Q: The target is a response regulator receiver domain protein from Bacteriovoracales: MEKTDLKIMIVDDSEMARTSTKDILEQEGYEVVATVGNAQEALKLSFELNPNLFIIDVVMPQVSGLELAESIVNNFMDAKVIMMSSLDIETVCIDSISTGAQDFLVKPFKKEDLLKSVEKMMHDMIQEQAS

The starting nanobody is: EVQLVESGGRLVRTGGSLRLSCAASGRTDSILWTGWFRQAPGKEREVVAAIFSDNGDTWHADFVKGRFTISRDNAKNTVYLQMNSLKPEDTAVYYCAANVKGPFGFSWLYWGQGTQVTVSS

Predicted complex (target, then binder):
Amino acid sequence: MEKTDLKIMIVDDSEMARTSTKDILEQEGYEVVATVGNAQEALKLSFELNPNLFIIDVVMPQVSGLELAESIVNNFMDAKVIMMSSLDIETVCIDSISTGAQDFLVKPFKKEDLLKSVEKMMHDMIQEQAS
Amino acid sequence: EVQLVESGGRLVRTGGSLRLSCAASGRTDSILWTGWFRQAPGKEREVVAAIFSDNGDTWHADFVKGRFTISRDNAKNTVYLQMNSLKPEDTAVYYCAANVKGPFGFSWLYWGQGTQVTVSS
């Protein structure tokens, strides 16, 4: 599995966070197919762009990132989800795991932490293909 | 591989109703979701509604909520789009698409040929 096999969508209502995360990933050779600011646009573009990795901020207006993640996990079962939050509390972590998200990052995170999480997602995708 | 055949597109008056059908054949057990897309002249293709194979959950774009309803007949491998309260802005070629699970965790969209819907004043 090559880096170009990942089709990454970033969902975060902060433009600065979307741009920062996108820049980190693109500098490392990953393809970011979309950055979106809300859950409804994320779902719409998911049908159109077929991403396989989502990086989702927990706190967003109207529809939370946890609600979006649950929809993705239940309905786009081959996709991987990394949750992000500036809230490092046990309840947020438990809720992220309960939705079926595959990893969780606390903001601010180092570039290396994000890249390690993405590499873990690639490793998991390879393992699920192995028979 | 999956084959999709749309039907039901025609000319209707504003305020009218129309039902589109999408019959699927081939490896239909590998379909993750089926959806309707539309493309008006000079515009990008956009998703209208989708239905998920595993749980039957549906998703509708905001611009059609309350007017369009996607549904599925599992016995016939057919997905429908019921279109009510049609507006001239709904004029487009409507495409059925299926997201099909492939080998090694990849998935692909398979497209039908499209069916024309025209809504007149």
């Amino acid at each position: 599995m090559e880096k170009t096999d990942l089709k990454i969508m970033i969902v975060d209502d902060s433009e600065m966070a979307r741009t920062s995360t996108k820049d980190i990933l693109e500098q490392e050779g990953y393809e970011v197919v979309a950055t979106v600011g809300n859950a409804q646009e994320a779902l719409k573009l998911s049908f159109e762009l077929n991403p396989n990795l989502f990086i989702i901020d927990v706190v967003m207006p109207q529809v939370s990132g946890l609600e979006l993640a649950e929809s993705i996990v239940n309905n786009f079962m081959d996709a991987k989800v990394i949750m992000m939050s500036s809230l490092d509390i046990e309840t947020v972590c438990i809720d992220s795991i309960s939705t079926g998200a595959q990893d969780f990052l606390v903001k601010p995170f180092k570039k290396e932490d994000l890249l390690k999480s993405v590499e873990k997602m690639m490793h998991d995708m390879i393992q699920e293909q192995a028979s | 591989e999956v084959q999709l055949v749309e039907s039901g597109g025609r000319l209707v008056r504003t305020g009218g109703s129309l039902r589109l059908s999408c019959a699927a054949s081939g490896r239909t057990d590998s379909i993750l979701w089926t959806g309707w897309f539309r493309q008006a002249p000079g515009k990008e293709r956009e998703v209208v509604a989708a239905i998920f194979s595993d749980n039957g959950d549906t998703w509708h774009a905001d611009f059609v909520k309350g007017r369009f309803t996607i549904s599925r007949d599992n016995a016939k491998n057919t997905v429908y789009l019921q279109m009510n309260s049609l507006k001239p802005e709904d004029t487009a070629v409507y495409y059925c698409a299926a997201n099909v699970k492939g080998p090694f965790g990849f998935s692909w969209l398979y497209w039908g040929q499209g069916t024309q819907v025209t809504v007149s004043s």

A: All the structures and binding outcomes here are computed predictions rather than measurements.

Q: Numbering each chain sequentially, would swapping the starting nanobody for its D57E variant improve binding?

A: No, it's predicted to be a lateral change. In CDR2, D57 only grazes target N75, while the longer glutamate hydrogen-bonds to it, to no evident benefit. The start remains the template, the best design so far, on which each trial builds.

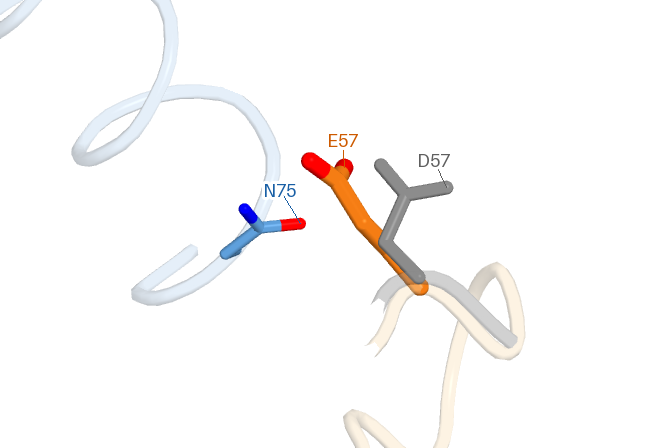
D57E beside target N75, with the old side chain gray, the new one orange and the target's residues blue. Dashes in these pictures mark polar contacts in a single prediction; the text follows the consensus of the predictions, so the two can differ.

Q: Should I expect W59N with L109T to leave binding intact, or change it?

A: Expect a change, much for the worse. W59 in CDR2 rests against target Q40, L43, K44 and F47, and L109 in CDR3 brushes target F47. The variant has no reliable placement. Losing the broad tryptophan ring is a plausible cause, but the mutations come together.

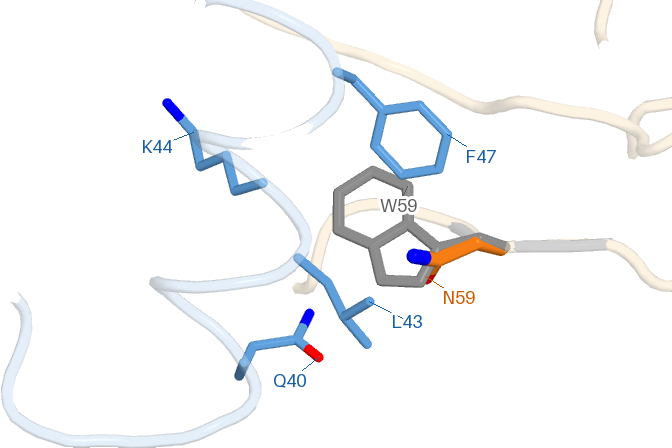
W59N, overlaid on the template's pose, with target Q40, L43, K44 and F47.

Q: Does W33Y compromise recognition of the target?

A: Yes, predicted recognition is badly compromised. W33 in CDR1 lies against target F47 and F76, and with tyrosine no convincing complex emerges. A smaller, more polar ring may cover those two phenylalanines poorly.

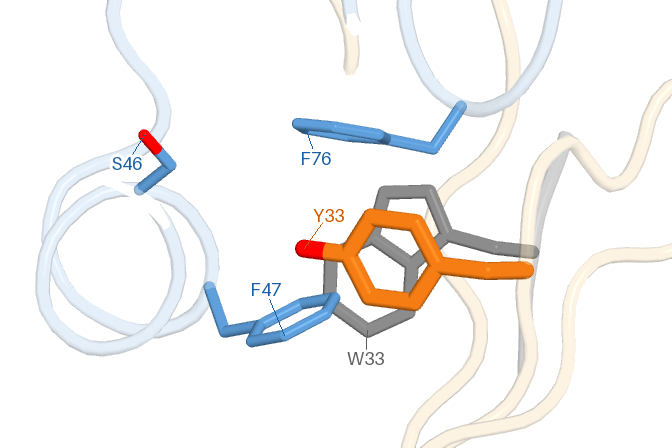
W33Y with target S46, F47 and F76.

Q: With L32M and S107T, would the binder hold on more firmly?

A: No, less firmly, according to the prediction. L32 in CDR1 has no steady target contact, while S107 in CDR3 hydrogen-bonds to target N50 through both backbone and side chain. The variant's pose is uncertain, so neither mutation can be singled out.

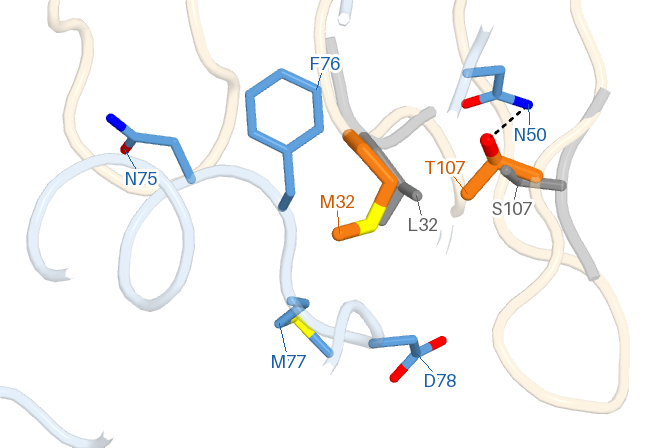
S107T and L32M with target N50, N75, F76, M77 and D78.

Q: Does W33S with F106L leave affinity intact?

A: No, predicted affinity drops sharply. Gone are the W33 ring against target F47 and F76 and the CDR3 F106 ring against target D5, and no dependable pose remains. Given W33Y, tiny serine at 33 could be enough to explain it.

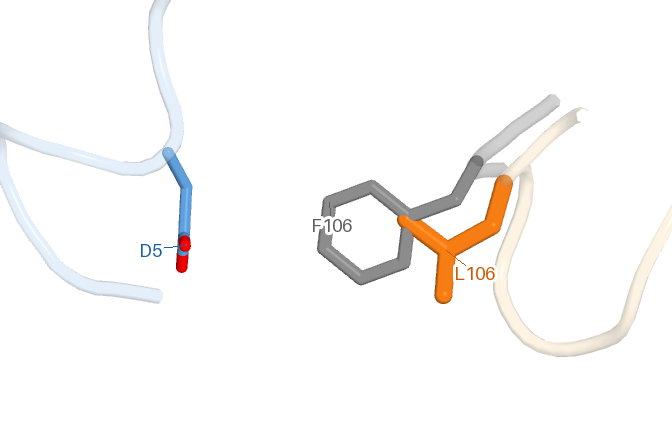
F106L, overlaid on the template's pose, with target D5.

Q: What are D57N and F104Y likely to do to binding?

A: Likely enhance it, and this predicted gain makes the variant the template. N57 hydrogen-bonds to target N75, which D57 hardly reached. In CDR3, Y104 keeps phenylalanine's packing and backbone hydrogen bond with target Q129 and adds packing against target M1 and I126. Since E57 also bonded to N75 without benefit, the wider packing may matter more, though neither mutation is tried alone.

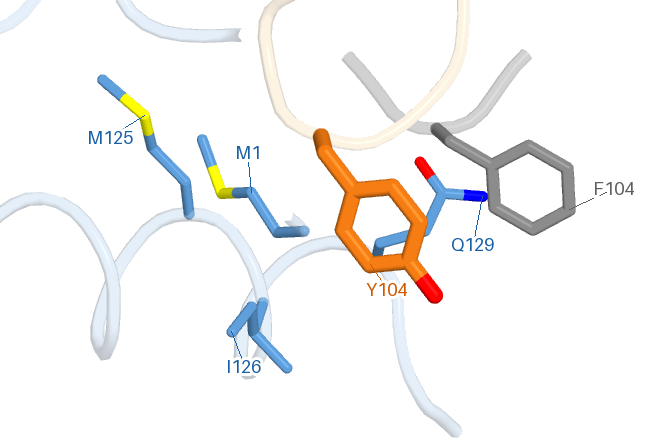
F104Y with target M1, M125, I126 and Q129.

Q: Would swapping the template for its W33M variant improve binding?

A: No, it's a large predicted setback. The binder can no longer be placed with confidence. Methionine is hydrophobic but flexible, which suggests that target F47 and F76 need tryptophan's broad, flat face.

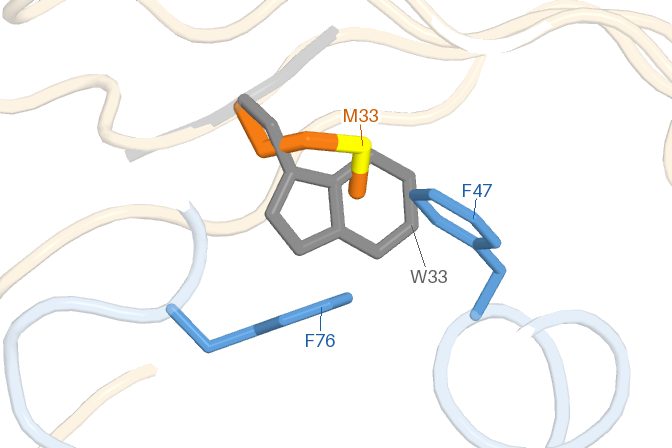
W33M, overlaid on the template's pose, with target F47 and F76.

Q: Should I expect P103L to preserve binding, or change it?

A: Expect it to change for the worse. P103 in CDR3 sits against target Q129, which leucine scarcely reaches. Proline may also brace the loop. Added packing by framework F37 on target F47 and E48, and by framework V47 on target K44, doesn't compensate.

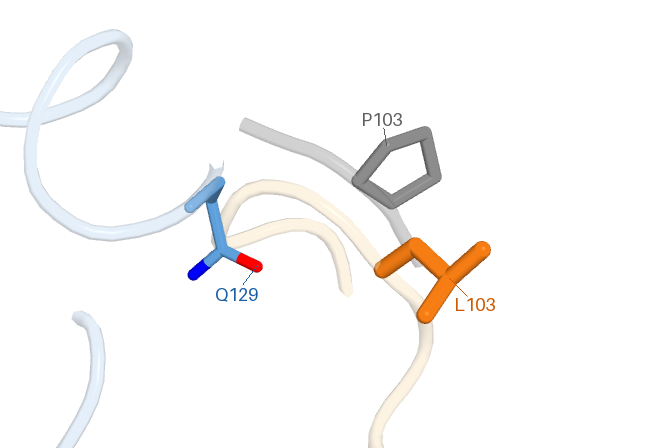
P103L with target Q129.

Q: Does D54L compromise recognition?

A: Yes, severely, in the prediction. D54 in CDR2 only skims target M77, and the leucine variant has no trustworthy pose. So slight a contact doesn't explain the loss; perhaps aspartate supports the loop's turn.

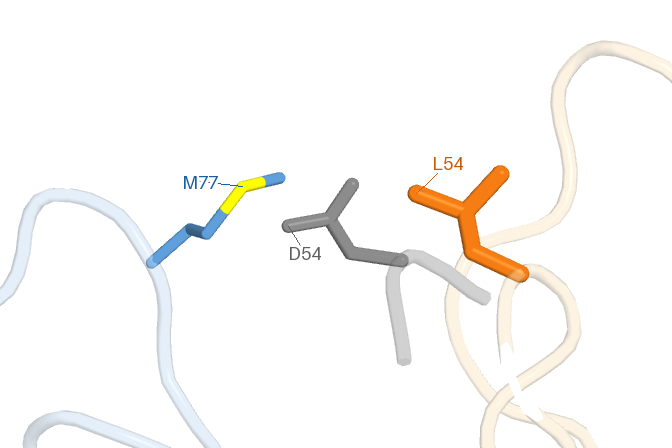
D54L with target M77.

Q: Would N99Y give the binder a firmer hold?

A: No, the modelled hold is far weaker. N99 in CDR3 hydrogen-bonds to target N50, whereas the tyrosine variant finds no clear binding position. The bulky ring may both break that bond and crowd its neighbours.

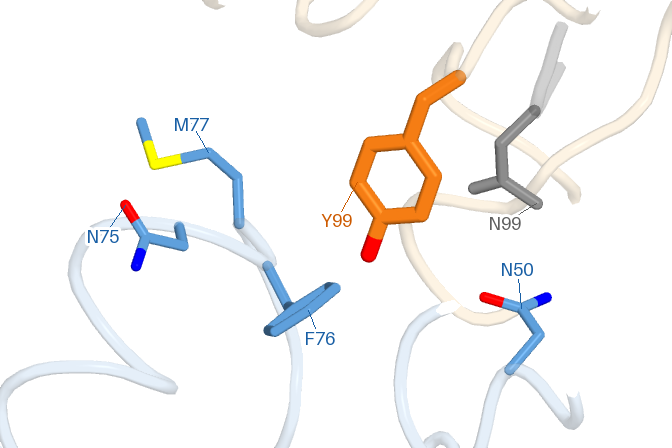
N99Y with target N50, N75, F76 and M77.

Q: Do W108Y and L109N leave affinity intact?

A: No, predicted affinity actually rises greatly, and both mutations enter the template. CDR3 position 108 just brushes target N50 with either ring. L109 grazed target F47, but N109 hydrogen-bonds to that residue's backbone and to target N50. Framework F37 and V47 also gain packing on target F47 and K44, respectively. An amide can satisfy polar groups that leucine cannot, a likely explanation, although Y108 may contribute.

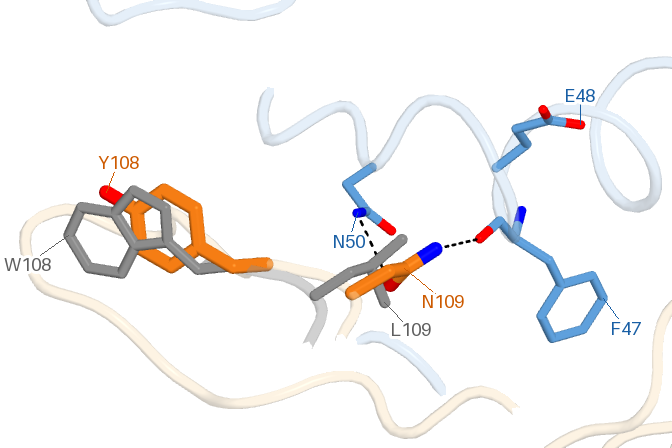
L109N and W108Y with target F47, E48 and N50.

Q: What's F106R likely to do to binding?

A: It's predicted to enhance it, so R106 joins the template. Both side chains lie against target D5 and K7, but arginine adds a salt bridge to D5. That attraction seems to outweigh having the positive K7 close by.

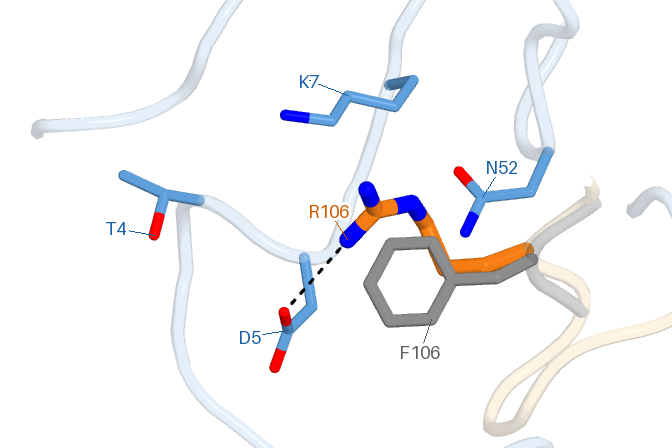
F106R with target T4, D5, K7 and N52.

Q: Would a variant with Y104M and R106W improve on the template?

A: No, the prediction is a setback. M104 still meets target M1, I126 and Q129 but loses a backbone hydrogen bond to target N52. W106 trades the salt bridge with target D5 for a hydrogen bond to its backbone. Either loss could matter, despite new packing of binder K101 on target D78.

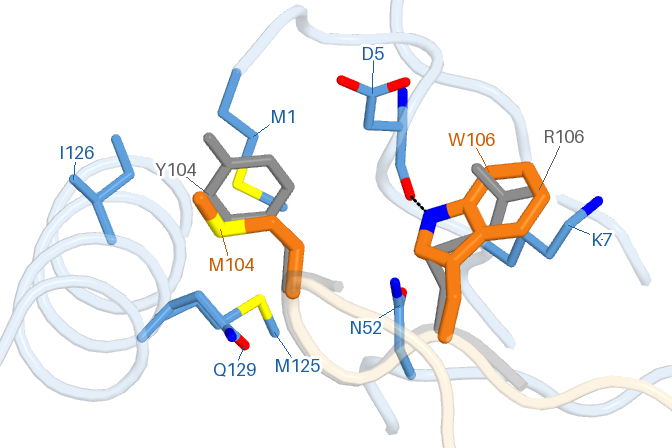
Y104M and R106W with target M1, D5, K7, N52, I126 and Q129.

Q: Should I expect W59F with Y108T to alter binding or leave it intact?

A: Expect it to stay about intact, so the template stands. F59 keeps tryptophan's contact with target F47 but gives up target K44, and T108 touches target N50 as lightly as tyrosine did. Binder R106 exchanges its salt bridge for hydrogen bonds to the backbone of target T4 and D5. A smaller aromatic at 59 appears sufficient, at least in this pairing.

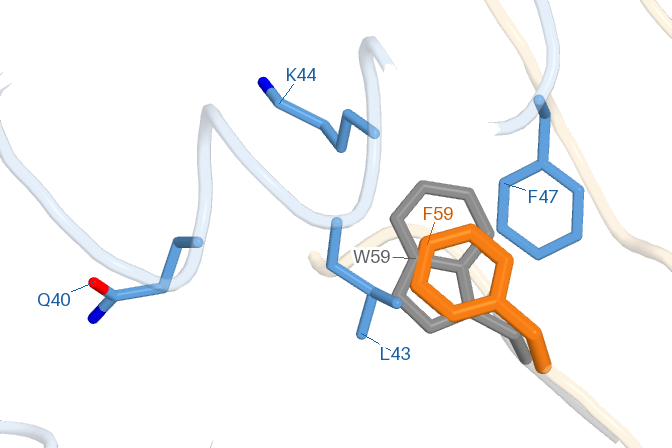
W59F with target Q40, L43, K44 and F47.

Q: Do W33I and S107Q compromise recognition?

A: Yes, computed recognition suffers heavily. In the template, W33 covers target F47 and F76, while S107 now only grazes target N50. The variant has no settled pose. This fits the other losses of W33, though glutamine may add to the damage.

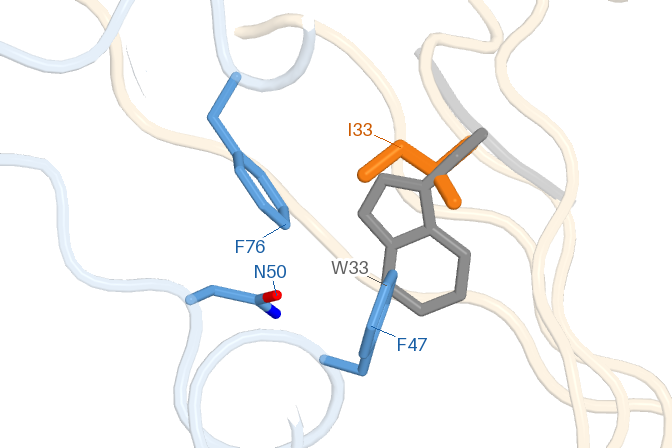
W33I, overlaid on the template's pose, with target F47, N50 and F76.

Q: With W33H and R106F, would the binder grip more firmly?

A: No, it's predicted to grip far less firmly. H33 still meets target F47 and F76, and F106 meets target D5 and K7 without the salt bridge. Binder F37 and W59 gain packing on target E48 and L43, respectively. Undoing F106R should cost something, and histidine's smaller, more polar ring probably accounts for the rest.

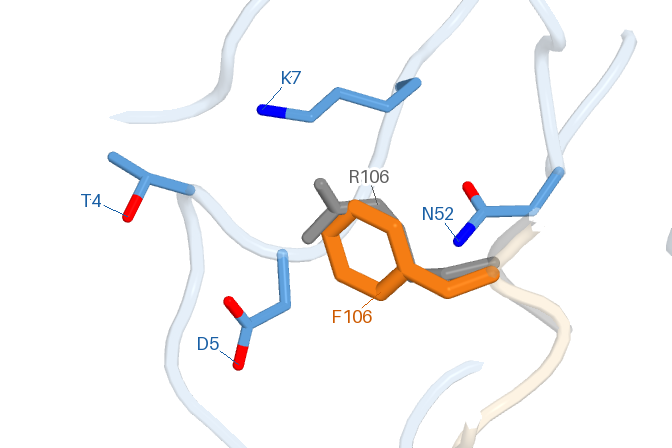
R106F with target T4, D5, K7 and N52.

Q: Which design comes out best overall?

A: The one carrying D57N, F104Y, F106R, W108Y and L109N. It is predicted to bind far better than the start, with a confidently modelled interface: EVQLVESGGRLVRTGGSLRLSCAASGRTDSILWTGWFRQAPGKEREVVAAIFSDNGNTWHADFVKGRFTISRDNAKNTVYLQMNSLKPEDTAVYYCAANVKGPYGRSYNYWGQGTQVTVSS

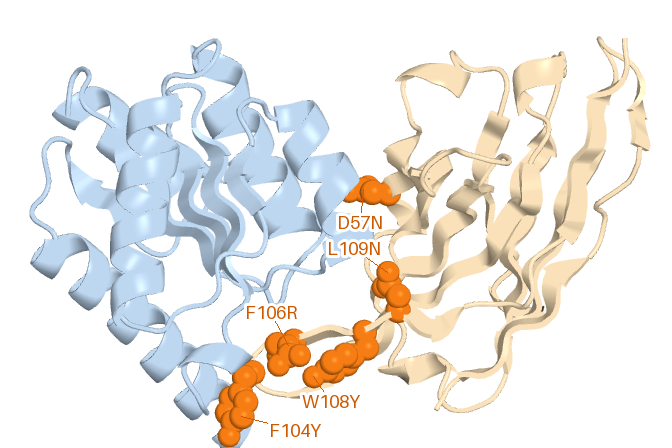
The final complex, with the target pale blue, the binder pale orange and side chains that differ from the start as orange spheres.

Q: What does this target want from a binder?

A: The predictions favor a hydrophobic cradle around target F47, formed by binder W33, F37, V47, A50, F52 and W59, with W33 and F52 also covering target F76. Position 33 appears to need tryptophan, while 59 can apparently take phenylalanine.

Around that core they favor amides: binder N55 and N57 bonding to target N75, and binder N99 and N109 to target N50. Binder Y104 spreads across target M1, I126 and Q129, and the binder's positive R45, K101 and R106 pair with target E48, D78 and D5, respectively. Position 108 seems tolerant.

They disfavor replacing W33, putting leucine at 54 or 103, and putting tyrosine at 99. Less certainly, because those mutations come in pairs, they also argue against losing the ring at 59 or 104 and against enlarging S107.